# Editing a Nanobody Against a Tissue Inhibitor of Metalloproteinase

Our target is a tissue inhibitor of metalloproteinase from Gammaproteobacteria.

Here is its sequence: MKKLTVKFTAYLLGVFICSSALACSCRLGDVDEKFAQHEFVFTGKVSNIVRLDARNAFGDPAIIVTFEVEKSWKGAGKTIVLHTAENAMGCYGYWFKEGHDYLVFAFQDQLKQLDTFWCGGVIPKLTNEGEPSSNYSEEVQQLNHLSEQ

And here is our starting nanobody, numbered sequentially along the chain: QVKLEESGGGSVQTGGSLRLTCAASGRNFIGITMGWFRQAPGKEREFVSGINMGGVVTGYADSVKGRFTISRDNAKNTVDLQMNSLKPEDTAIYYCAARVLELLGGKLRKYDYWGQGTQVTVSS

Every structure and binding outcome here is a computed prediction, not a measurement.

## CDR1 and CDR3

We begin with T33P and Y111E. The binder's T33, in CDR1, rests against target F58, M89 and G90, and its Y111, in CDR3, against target Q110. The modelled interaction gets weaker, and no reliable pose emerges. Proline may distort the backbone, or glutamate may be a poor substitute for the ring. We keep the starting nanobody as the working design.

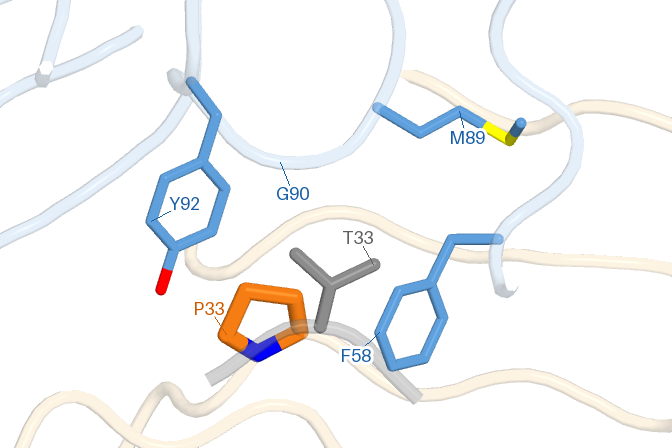
T33P beside target F58, M89, G90 and Y92, with the old side chain gray, the new one orange and target residues blue. Dashes in these pictures mark polar contacts in a single prediction; only those that persist from model to model count as bonds in the text.

Next come V100F and D112L, both in CDR3. V100 grazes target Y92, while D112 hydrogen-bonds through its backbone to target Q110. This pair is expected to reduce affinity, so we leave it. The binder's placement becomes uncertain; perhaps the added bulk or lost charge reshapes the loop.

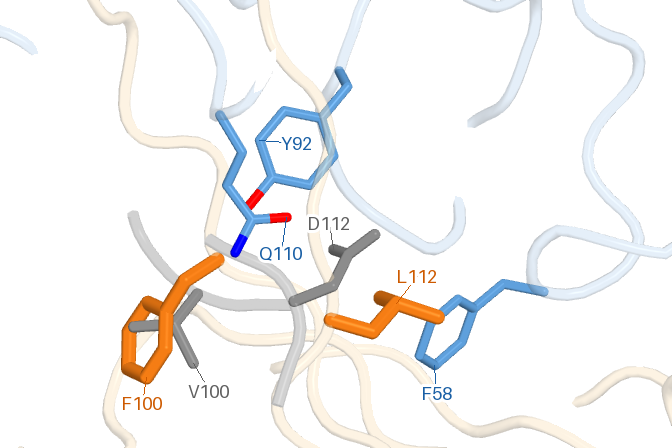
V100F and D112L, laid onto the earlier pose, with target F58, Y92 and Q110.

## CDR2 and target M89

In CDR2, we try V57L and T58Y. V57 leans on target M89, which T58 only brushes. Predicted affinity is about the same, and the working design stands. The new tyrosine reaches target M89 and G90, but the leucine has no lasting contact, so gain and loss may cancel.

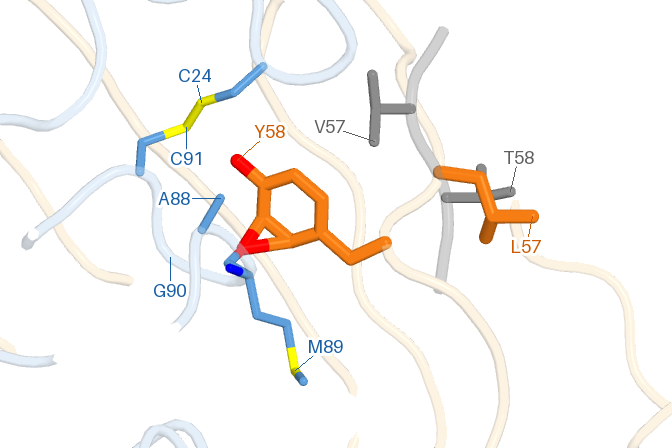
V57L and T58Y near target M89 and G90, with the old binder laid onto the new pose.

What about G59I with Y111A? The binder's G59 just reaches target M89, and its Y111 lies against target Q110. The modelled interaction hardly changes, and neither edit is kept. Isoleucine now rests on M89, and alanine still meets Q110, suggesting that this contact does not require a ring.

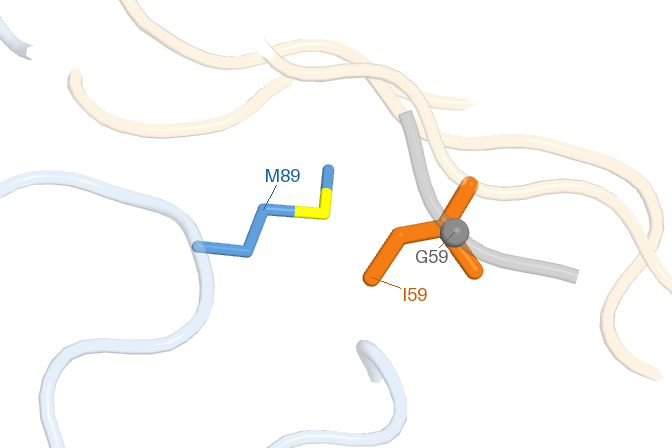
G59I beside target M89.

## CDR3 and target Q37

Now consider L103I and K107L in CDR3. Both original residues touch target Q37. K107 also hydrogen-bonds to the backbone of target A36 and sits close to target K74. This design is a better predicted binder and becomes the working design.

L107 lies against target Q37 and E39, while I103 only skims Q37. Removing repulsion between the two lysines plausibly outweighs the lost hydrogen bond, although we cannot separate the edits.

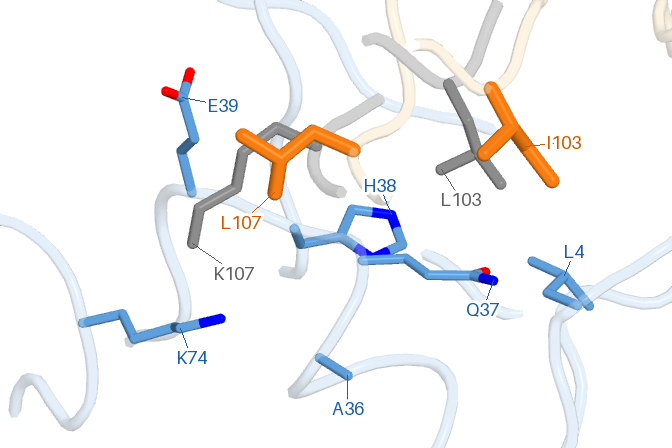
L103I and K107L with target A36, Q37, E39 and K74.

We then pair T33N with L108T. T33 sits on target F58, M89 and G90. L108 nestles against target Q37, H38 and F107, sharing a backbone hydrogen bond with Q37. The edits are predicted to destabilize the complex greatly, and we drop them. There is no dependable pose to inspect, but threonine may be too short and polar to replace leucine, and asparagine may also fit badly.

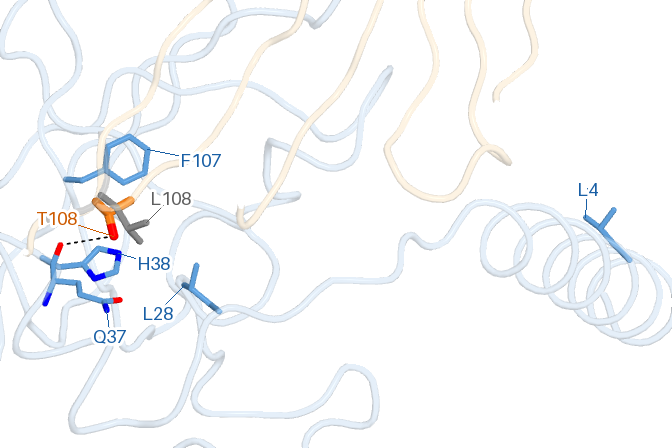
L108T among target L28, Q37, H38 and F107.

## CDR1 and CDR2 against the target's loops

Back in CDR2, we have G54N and T58S. G54 lightly touches target A23, as T58 does target M89. The modelled interaction gets stronger, and both edits join the working design.

N54 brushes target A23, C24, S25 and R27, while S58 still grazes M89. The pose shifts, and the binder's T33 and V57 come away from M89. Such light contacts explain little; the benefit may lie in how the whole nanobody settles.

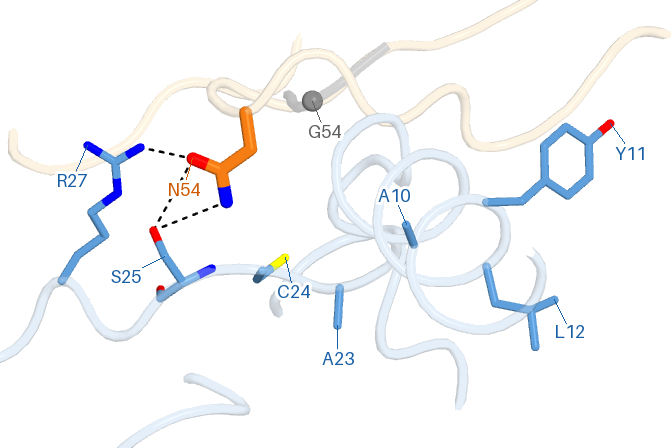
G54N near target A23, C24, S25 and R27.

Take T33Y with Y111E. The binder's T33 now rests on target F58, and its Y111 on target Q110. We get a poorer predicted binder and keep neither edit. Yet both contacts survive, and hydrogen bonds appear from tyrosine to target D60 and from glutamate to Q110. The contacts do not explain the loss. Y111E has now appeared in two weaker designs, but always alongside an edit at position 33.

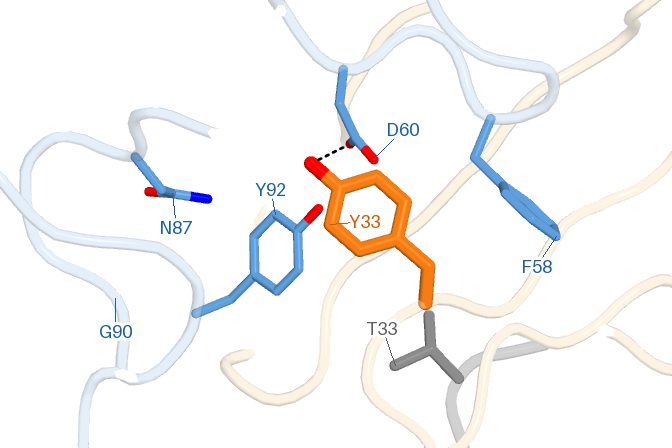
T33Y with target F58, D60, G90 and Y92.

## CDR3 and target D109 and D115

Our next edits are L104R and K110R. L104 has no stable target contact. K110 lies against target Y92, F107 and D109, pairs its backbone with target Q108 and Q110, and forms a salt bridge with target D115. Together, the edits are expected to enhance affinity, and we carry both forward.

R110 keeps those contacts and adds a salt bridge to D109, while R104 finds no steady partner. Arginine's broad charged group can span both aspartates, a likely source of the gain. But contacts also appear elsewhere: binder I30 and S58 hydrogen-bond to target R27 and F58, respectively, and framework F47 meets target R55.

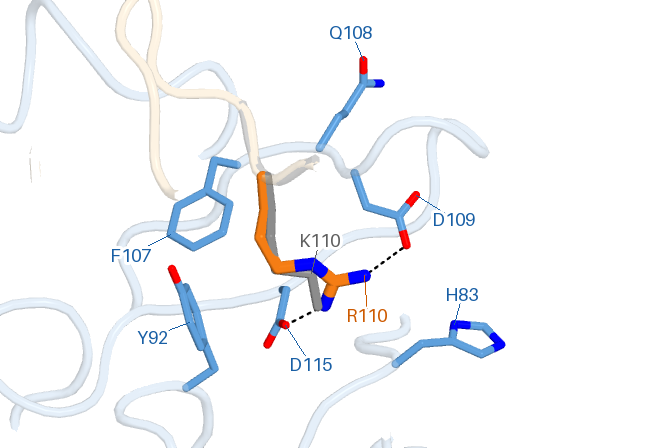
K110R with target Y92, F107, D109 and D115.

Suppose we make S58T and R110K. The binder's S58 touches target F58 and hydrogen-bonds to its backbone, and R110 bridges both target aspartates. The modelled interaction weakens, so the working design stays. Lysine loses the D109 salt bridge, threonine trades F58 for a faint touch on target M89, and other contacts rearrange. R104 is still present, which supports a role for R110, S58 or both.

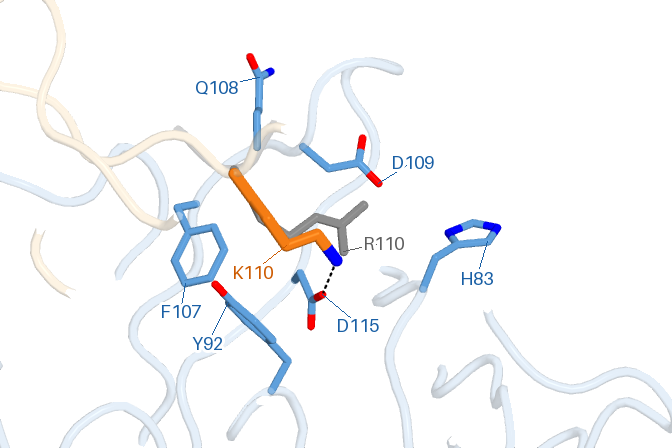
R110K with target Y92, F107, D109 and D115.

## CDR3 along target A36 to E39

Here are I103V and G106T. I103 skims target Q37, and G106 skims target A36 and Q37. The result is a far poorer predicted binder, which we discard. No trustworthy pose remains. Glycine may allow a turn that branched threonine resists, though the valine could contribute too.

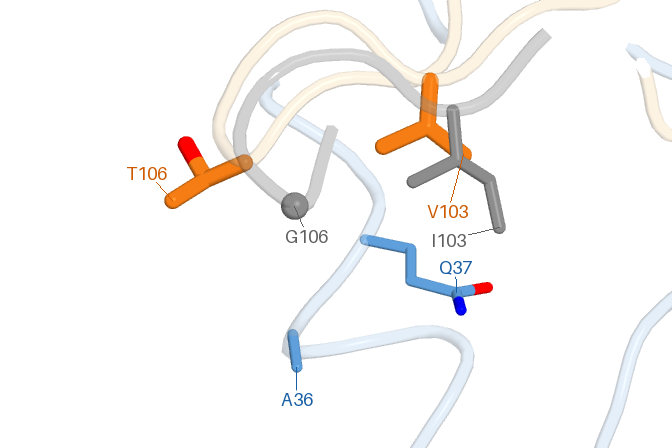
I103V and G106T, laid onto the earlier pose, beside target A36 and Q37.

We move to L107M and Y111F. L107 contacts target Q37 and E39, and Y111 contacts target Q110. Expected affinity is essentially unchanged, and we adopt neither. Both replacements preserve those contacts, and methionine adds target H38. These positions seem to tolerate conservative swaps.

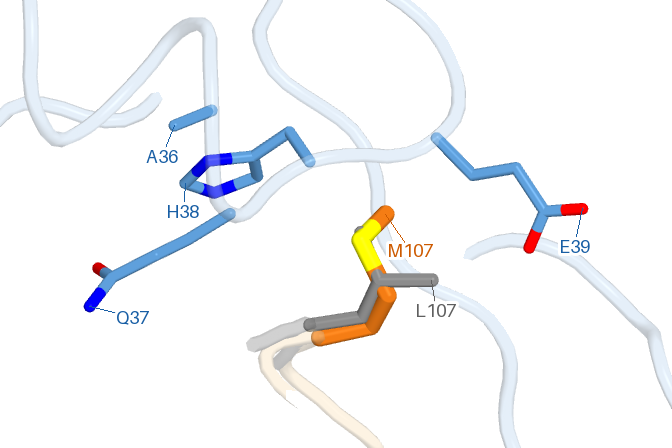
L107M alongside target A36, Q37, H38 and E39.

Now try T33G with L108M. T33 touches target F58 and hydrogen-bonds to the backbone of target G90; L108 sits against target Q37, H38 and F107. The modelled interaction gets much weaker, and the working design stands.

Methionine retains leucine's contacts, but glycine loses the G90 bond and scarcely reaches F58. Binder I30, F47 and N52 lose contacts too. That points toward T33G, without clearing the methionine.

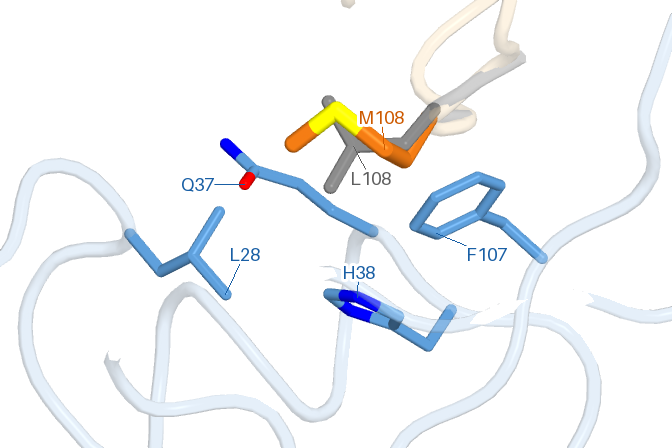
L108M among target L28, Q37, H38 and F107.

Then come G50I and L108D. G50, in CDR2, grazes target F58, while L108 occupies its patch on target Q37, H38 and F107. This pair is expected to reduce affinity sharply, and we set it aside. The binder cannot be placed reliably. Burying a charge beside F107 is probably costly, and isoleucine may crowd F58.

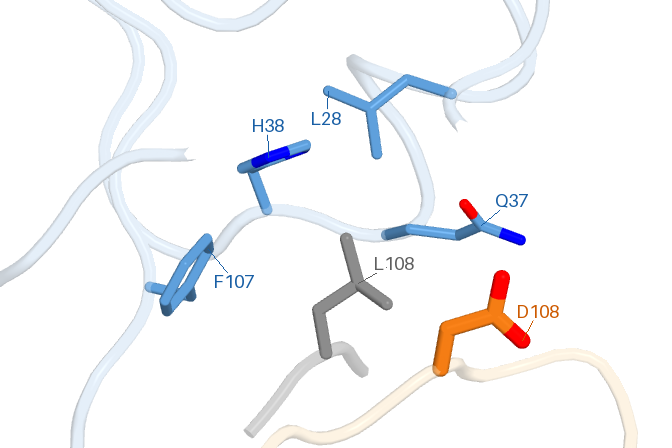
L108D, laid onto the earlier pose, with target L28, Q37, H38 and F107.

## CDR3 beside target Y92 and F107

Consider V57A and R110Y. V57 has no persistent target contact in the working design. R110 lies on target Y92 and F107, pairs with the target backbone, and bridges target D109 and D115. The edits are predicted to destabilize the complex severely, and neither is kept.

Tyrosine touches F107 and D115, but the salt bridges and backbone bonds at this position disappear, and the pose shifts. Since A57 also lacks a steady partner, losing arginine is the likelier cause.

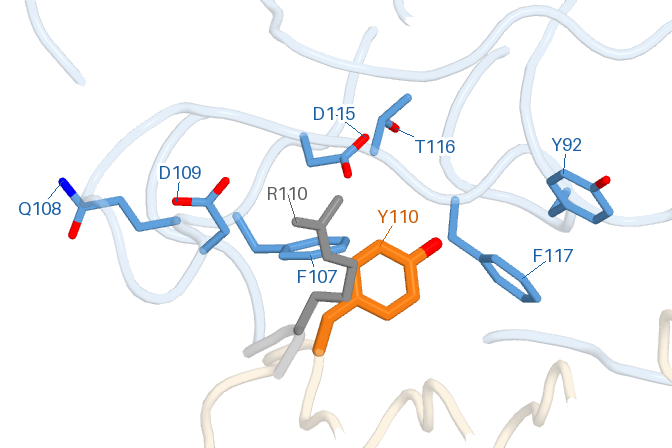
R110Y with target Y92, F107, D109 and D115.

## The whole interface

Our best design carries G54N, T58S, L103I, L104R, K107L and K110R. It is a far better predicted binder than the start, with moderate confidence in its modelled interface.

Here is its sequence: QVKLEESGGGSVQTGGSLRLTCAASGRNFIGITMGWFRQAPGKEREFVSGINMNGVVSGYADSVKGRFTISRDNAKNTVDLQMNSLKPEDTAIYYCAARVLEIRGGLLRRYDYWGQGTQVTVSS

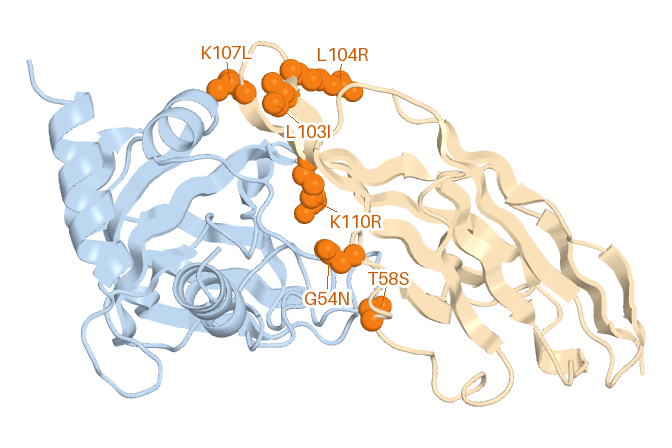
The final complex, with the target pale blue, the binder pale orange and side chains that differ from the start as orange spheres.

So what does this target want? In CDR3, the predictions favor arginine at 110, lying on target Y92 and F107 and reaching D109 and D115. They favor leucine at 108 against target Q37, H38 and F107, and uncharged leucine or methionine at 107. Around these, binder R109 pairs with target E39, and binder L101 covers target Y92, F107 and F117, though neither is tested here.

In the other loops, the predictions favor small polar side chains that hydrogen-bond to the target's backbone: binder T33 to G90, N54 to S25, and S58 to F58.

They argue against replacing binder T33 or G106, putting a short polar or charged residue at 108, or exchanging the positive charge at 110 for a ring. Because every design changes two residues at once, each of these preferences remains an inference.